# Design review: a nanobody against a ChrR-like cupin

The starting design is a 113-residue nanobody that lies across strands and loops of its target, a ChrR-like cupin domain-containing protein. None of these binders has been made or tested, and all structures and outcomes are computed.

Starting design: DVQLQASGGGSVQAGGSLRLSCVASQNVFDGALLGWYRQVPGSQRERVALIFGTSEDYAGSVEGRFTISRDNAKNSIYLQMNNLKPEDSAVYYCRANSGLVYWGQGTQVTVSS

Target: MTTEHMRDEMVFFGLHVKDGRRWYSIDERDWRPMKIGGTVLPGFFWIPVADDENGAWSSYWMRLQPGARSLEHRHDSTELIVILDGVFTDDDGTDFLPGHTVSYPAGSRHSTSSKEGCTVLVVAHTGSTLVSQSQPTRA

In silico complex, binder last:
Amino acid sequence: MTTEHMRDEMVFFGLHVKDGRRWYSIDERDWRPMKIGGTVLPGFFWIPVADDENGAWSSYWMRLQPGARSLEHRHDSTELIVILDGVFTDDDGTDFLPGHTVSYPAGSRHSTSSKEGCTVLVVAHTGSTLVSQSQPTRA
Amino acid sequence: DVQLQASGGGSVQAGGSLRLSCVASQNVFDGALLGWYRQVPGSQRERVALIFGTSEDYAGSVEGRFTISRDNAKNSIYLQMNNLKPEDSAVYYCRANSGLVYWGQGTQVTVSS
């Protein structure tokens, strides 16, 4: 059945749609290198997941290869990170394991790493009143 | 610092066309989920068009009339808007999502009947 009033869906190998319900699964073909600014962040990959149609929040899978390390960066908004596999390590040495959920408030600064590699879900507030918007944090 | 500069807005009669451009100060568009959003004062911002790789997605209200495109060599994305209607009047914002999200400052589109 074709509906003239429904928008076309963005095509990802791991996205399944039925009657408006969107089901996201990780497909290895969907991974893309992650960037901060114009610079590729070595060992970091992402897949877009649910993205708010009003632009207020976004979500994505993020994968860190073994030994991946980010530079110190600032969160412009609250981020929620759910550890799905492997170990996600914060710059104070704390290891987060599958099933852990971490919330980083706006204004937080840190670097992150993963010795063995990990996969996480990130949900981030991207601003719902963007008439006066700020720039994303630099690495 | 990443800056996204949207331009190409203006006033046009219904049925007319406009082409919006968004230029990034750094190479943030290659490999990113890119889009155009619009907002009427007092309303929520709404997604108009997205592009990721070769995949494009459009709001139903603009399907067949608007086309998103990109030119990675110029660090630019575009929105071609044809057969414009008064309901398309809004501030249009470009957005790049590479894991981090960057917004442009917006460009005004006004369509008179």

Numbering runs sequentially along each chain and follows no antibody scheme. CDR1 meets the target's Lys35–Gly38 segment, while CDR2 covers the area around target Phe12, Arg32 and Pro48. CDR3 reaches target Lys35, Ile36, Trp46 and Asp51, and the framework leans on the target's Asp51–Gly55 loop. Every swap is made in the binder, starting from the current lead, the best design so far.

## 1. G53D

Gly53 in CDR2 has no lasting contact with the target. The aspartate variant is predicted to outperform the starting design and becomes the current lead.

Asp53 forms a salt bridge with target Arg32. The pose shifts, bringing binder Leu33 against target Phe12 and taking CDR2 off target Met10. The new charge pair is the likely benefit, though the repositioning may contribute.

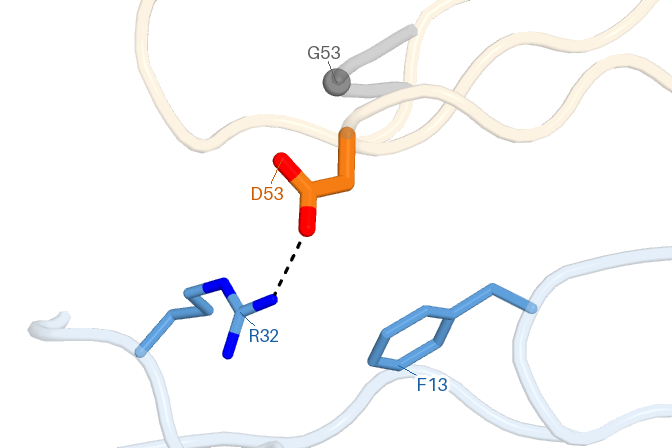
G53D beside target Phe13 and Arg32, with the old side chain in gray, the new one in orange and target residues in blue. These views use one predicted model apiece and draw its polar contacts as dashes; a bond that most other predictions lack is treated as absent in the text.

## 2. R95A and L100M

In CDR3, Arg95 makes a salt bridge with target Asp51, and Leu100 rests on target Ile36. With these swaps, the modelled complex weakens greatly.

Met100 still meets Ile36, but Ala95 makes no steady contact and the pose moves. Losing the salt bridge is the likelier cause, although neither swap is tried alone.

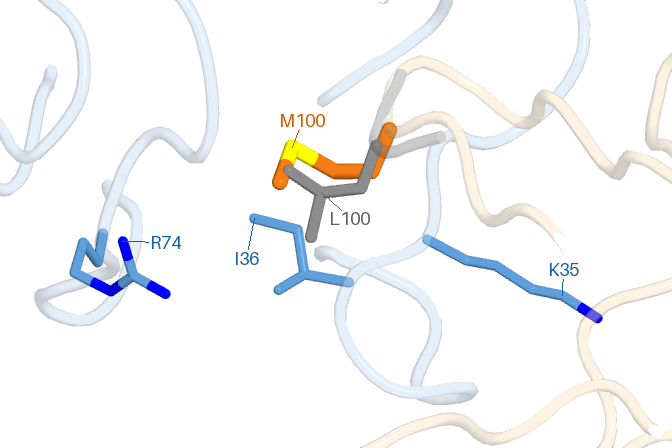
L100M with target Lys35, Ile36 and Arg74.

## 3. D57N

In the current lead, binder Asp57 lies against target Phe12 and pairs with target Arg22. For the D57N variant, predicted binding deteriorates.

Asn57 only grazes target Glu9 and Met10, and in the altered pose binder Leu33 leaves Phe12. Asparagine is about the size of aspartate, so the missing charge probably matters.

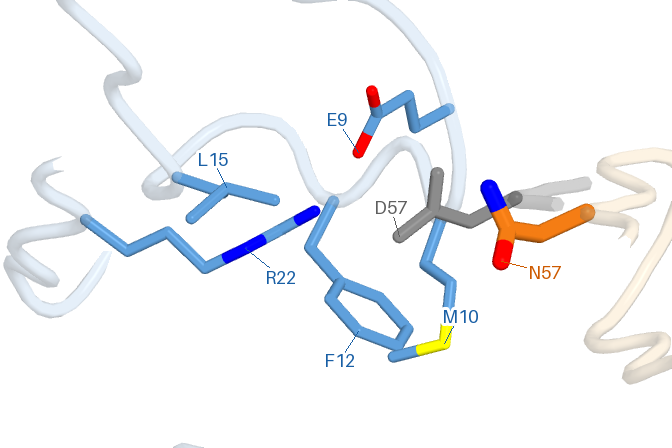
D57N with target Glu9, Met10, Phe12 and Arg22.

## 4. S98R

Ser98 in CDR3 hydrogen-bonds to the backbone of target Lys35. The arginine variant is predicted to fall far behind the current lead.

Arg98 touches Lys35 but lacks the hydrogen bond. Trading that bond for two neighboring positive charges plausibly explains the drop.

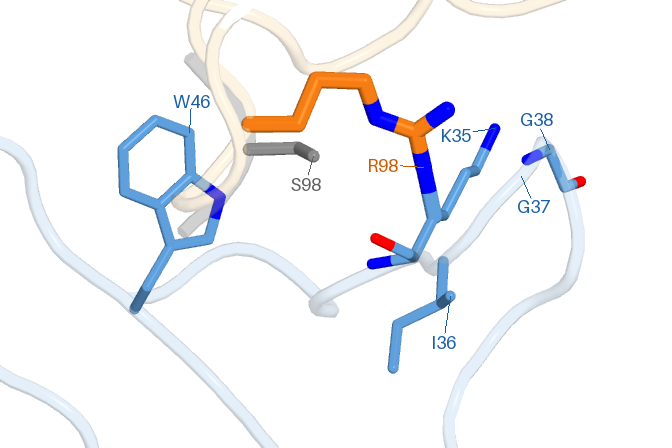
S98R with target Lys35 through Gly38 and Trp46.

## 5. N27S and F52I

Binder Asn27 brushes target Lys35 and Gly38, while binder Phe52 nestles among target Phe12, Phe13, Arg32 and Pro48. Owing to this pair of swaps, the computed complex is much weaker.

Ser27 meets target Gly37, and Ile52 keeps the old partners except Pro48. A flat aromatic ring may fill this patch better than a branched chain, but the two effects are not separated.

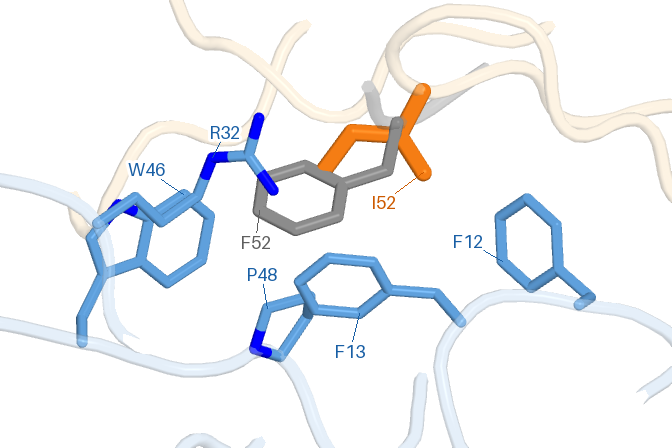
F52I with target Phe12, Phe13, Arg32, Trp46 and Pro48.

## 6. G99Q

Gly99 in CDR3 makes only glancing contact with target Met34, Trp46 and Tyr60. With glutamine here, binding is expected to stay about the same, and the swap is not kept.

Gln99 reaches target Ile36, but the pose shifts and binder Arg47 loses its salt bridge to target Asp51. Gains and losses may cancel.

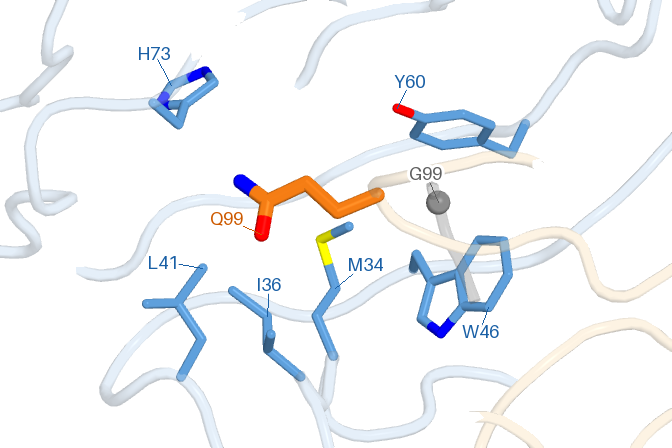
G99Q with target Met34, Ile36, Trp46 and Tyr60.

## 7. D53E and S98T

Binder Asp53 pairs with target Arg32, and binder Ser98 bonds to the backbone of target Lys35. The variant roughly matches the current lead in the predictions and is set aside.

Glu53 retains the salt bridge and Thr98 the hydrogen bond. Preserving the carboxylate and the hydroxyl seems to matter more than an added carbon.

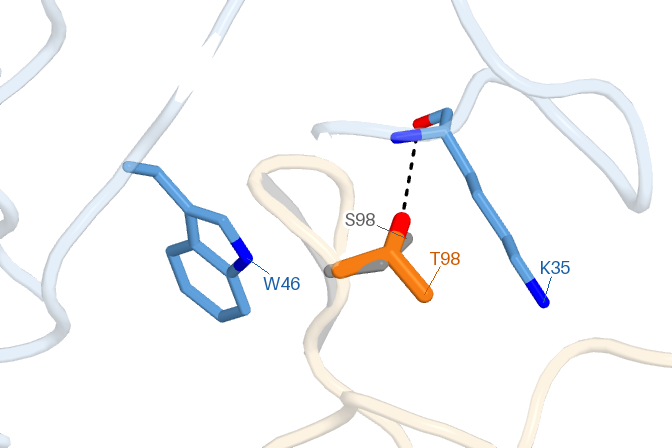
S98T with target Lys35 and Trp46.

## 8. S98K and G99R

Binder Ser98 holds the backbone of target Lys35, and adjacent Gly99 skims target Met34, Trp46 and Tyr60. With both made basic, the predicted complex weakens sharply.

No reliable pose emerges, so contacts cannot explain the result. Added bulk and positive charge near Lys35 are possible causes.

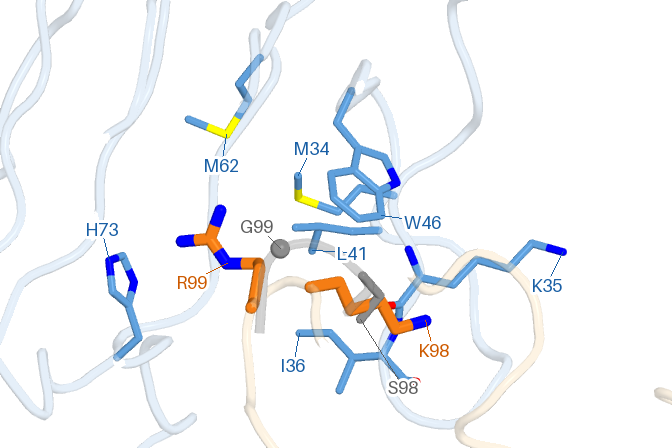
S98K and G99R with target Met34, Lys35, Ile36 and Trp46.

## 9. N97K and S98T

Binder Asn97 touches target Trp46 and hydrogen-bonds to target Ser58, while binder Ser98 bonds to the backbone of target Lys35. For this variant, predicted binding improves, and both swaps enter the current lead.

Lys97 forms a salt bridge with target Asp51, lies along target Trp46 and Tyr60, and bonds to the backbone of target Ser59. Thr98 keeps the Lys35 bond. Binder Tyr37 and Arg47 give up their bonds to Asp51. Lysine appears well suited here, offering a hydrocarbon stem to the rings and a charged tip to the acid, though this variant alone cannot assign credit.

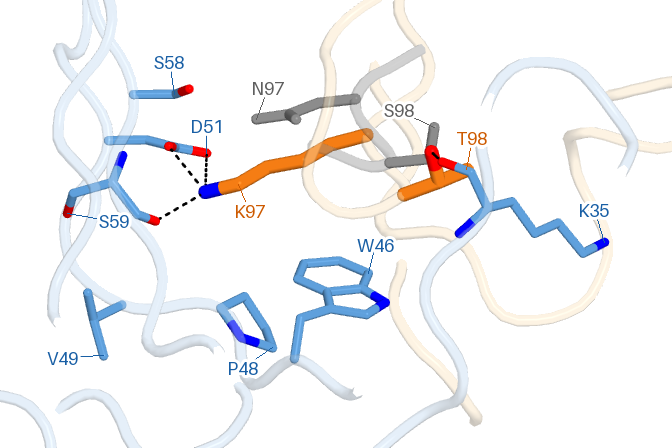
N97K and S98T with target Lys35, Trp46, Asp51, Ser58 and Ser59.

## 10. G99F

Binder Gly99 still has only faint contact with target Met34, Trp46 and Tyr60. The phenylalanine variant is predicted to underperform the current lead by a wide margin.

Phe99 contacts target Met34, Ile36, Leu41, Phe44 and His73, yet the binder moves and CDR1 loses hydrogen bonds to target Lys35 and Gly38. Accommodating the ring apparently costs more elsewhere than it earns locally.

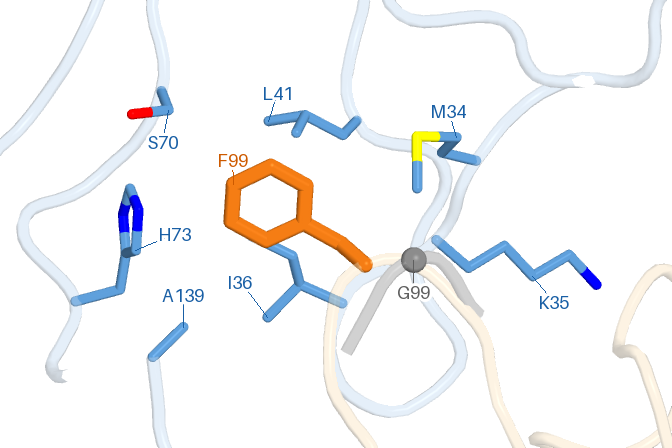
G99F, with the old binder laid onto the new pose, near target Met34, Lys35, Ile36, Leu41 and His73.

## 11. S55L and T98G

Binder Ser55 sits against target Phe12 and Phe13 and bonds to the latter's backbone, while binder Thr98 bonds to that of target Lys35. Owing to these swaps, the modelled complex becomes far weaker.

The pose is too uncertain to read. Both hydroxyls are gone and glycine may loosen CDR3, but the blame cannot be divided.

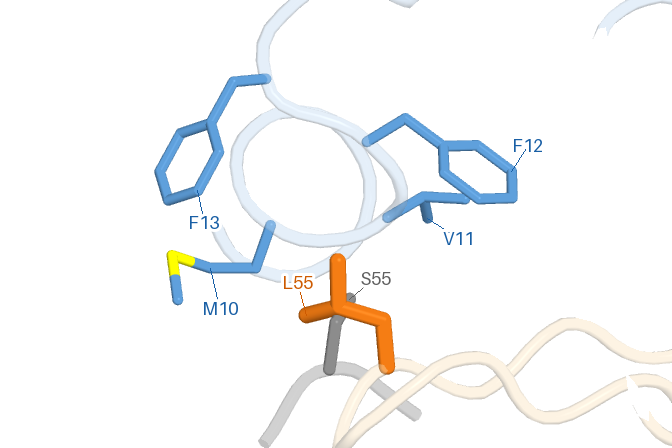
S55L with target Met10, Val11, Phe12 and Phe13.

## 12. K97N

Binder Lys97 engages target Trp46, Asp51, Ser59 and Tyr60. When it reverts to asparagine with Thr98 retained, predicted binding deteriorates.

Asn97 keeps only Trp46, and renewed framework bonds to Asp51 do not appear to compensate. This isolates a benefit of lysine, probably from its salt bridge and longer reach.

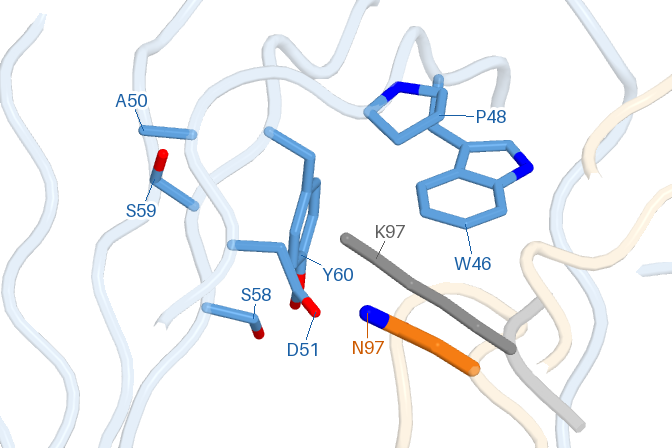
K97N with target Trp46, Asp51, Ser58, Ser59 and Tyr60.

## 13. I51E and L100P

Binder Ile51 scarcely reaches target Phe12, and binder Leu100 leans on target Ile36. The variant is predicted to outperform the current lead and replaces it.

Glu51 remains marginal to the interface, while Pro100 settles against target Met34. Proline may stiffen CDR3 in a useful shape, but the contacts do not reveal which swap helps.

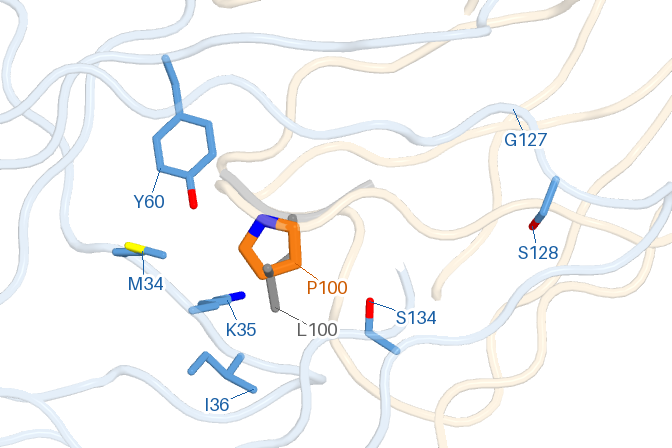
L100P with target Met34, Lys35, Ile36 and Tyr60.

## 14. Q26L

Gln26 in CDR1 hydrogen-bonds to the backbone of target Gly38. With leucine, the computed complex holds about as before, so the current lead stands.

Leu26 rests against target Gly37 instead, suggesting that nonpolar contact can replace this bond.

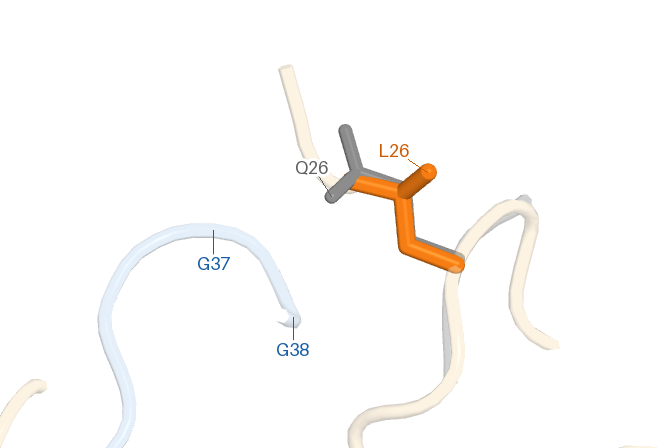
Q26L with target Gly37 and Gly38.

## 15. S55I

Binder Ser55 contacts target Phe12 and Phe13, bonding to the Phe13 backbone. For the S55I variant, predicted binding is essentially unchanged, and serine stays.

The pose shifts, and Ile55 meets target Arg7 and Val11 while binder Leu33 and Leu50 leave Phe12. The new contacts may offset those lost.

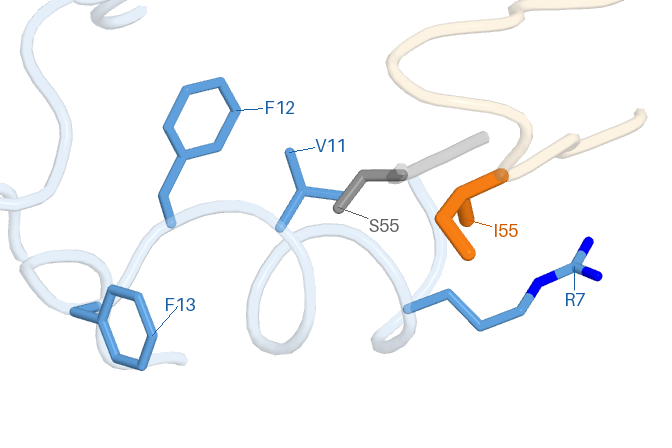
S55I with target Arg7, Val11, Phe12 and Phe13.

## 16. L33I and V101I

Binder Leu33 spans target Phe12 and Pro48, and binder Val101 touches target Thr126. This variant is predicted to underperform the current lead.

Ile33 exchanges Phe12 for target Trp46, Ile101 adds target Ser58, and binder Ser55 loses target Phe13. Branching nearer the backbone at position 33 may disturb the fit of neighboring CDR2, though V101I could also contribute.

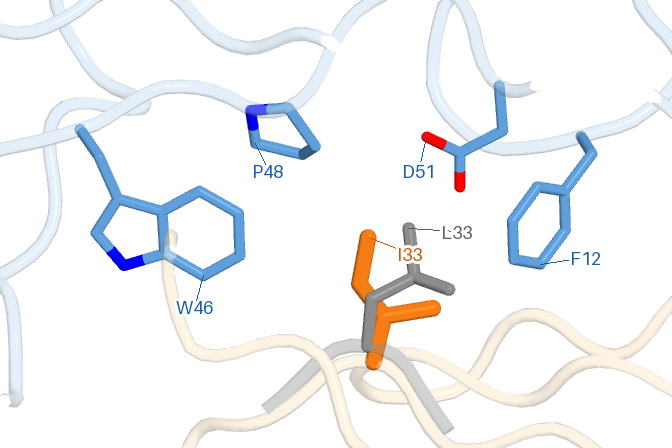
L33I with target Phe12, Trp46, Pro48 and Asp51.

## 17. S55E

Binder Ser55 again starts against target Phe12 and Phe13. With glutamate in its place, the modelled complex is about as strong as before, and the swap is not adopted.

Glu55 preserves the Phe12 contact and the bond to the Phe13 backbone, consistent with a tolerant position.

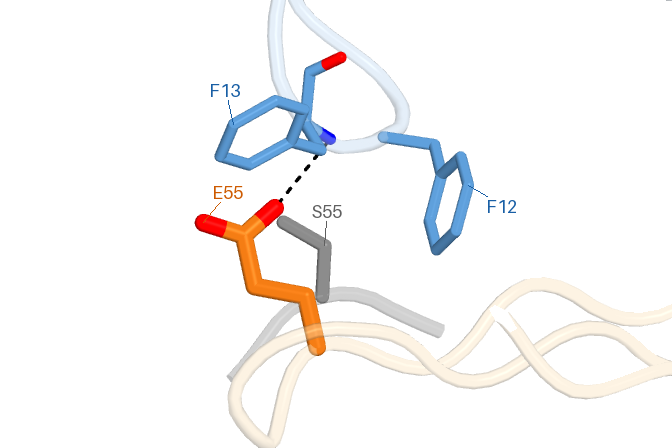
S55E with target Phe12 and Phe13.

## What this target wants from a binder

The best design is variant 13, which carries I51E, G53D, N97K, S98T and L100P. It is predicted to bind far better than the starting design, and its interface is modelled with confidence.

Final design: DVQLQASGGGSVQAGGSLRLSCVASQNVFDGALLGWYRQVPGSQRERVALEFDTSEDYAGSVEGRFTISRDNAKNSIYLQMNNLKPEDSAVYYCRAKTGPVYWGQGTQVTVSS

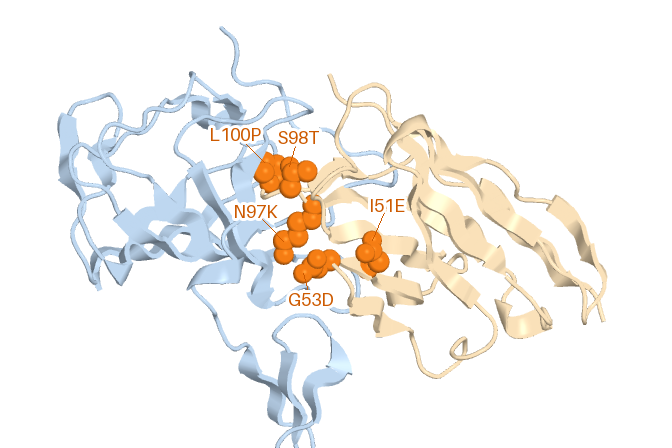
The whole final complex, with the target in pale blue, the binder in pale orange and side chains that differ from the start as orange spheres.

The predictions favor complementary charges: an acid at binder position 53 facing target Arg32, and binder Arg95 and Lys97 facing target Asp51. Single swaps support Asp53 and Lys97, and also aspartate over asparagine at 57. At position 98 they favor serine or threonine, whose hydroxyl can bond to the backbone of target Lys35.

Paired swaps suggest keeping binder Leu33 and Phe52 on the hydrophobic patch around target Phe12 and Pro48. Binder Glu51 and Pro100 are supported only together. Positions 26 and 55 accept the single swaps tried, without gain.

The predictions argue against long basic side chains at binder position 98, beside target Lys35, and against removing the hydroxyls at 55 and 98 together. At 99 they accept glycine or glutamine but disfavor phenylalanine, whose extra contacts come with the loss of CDR1 hydrogen bonds.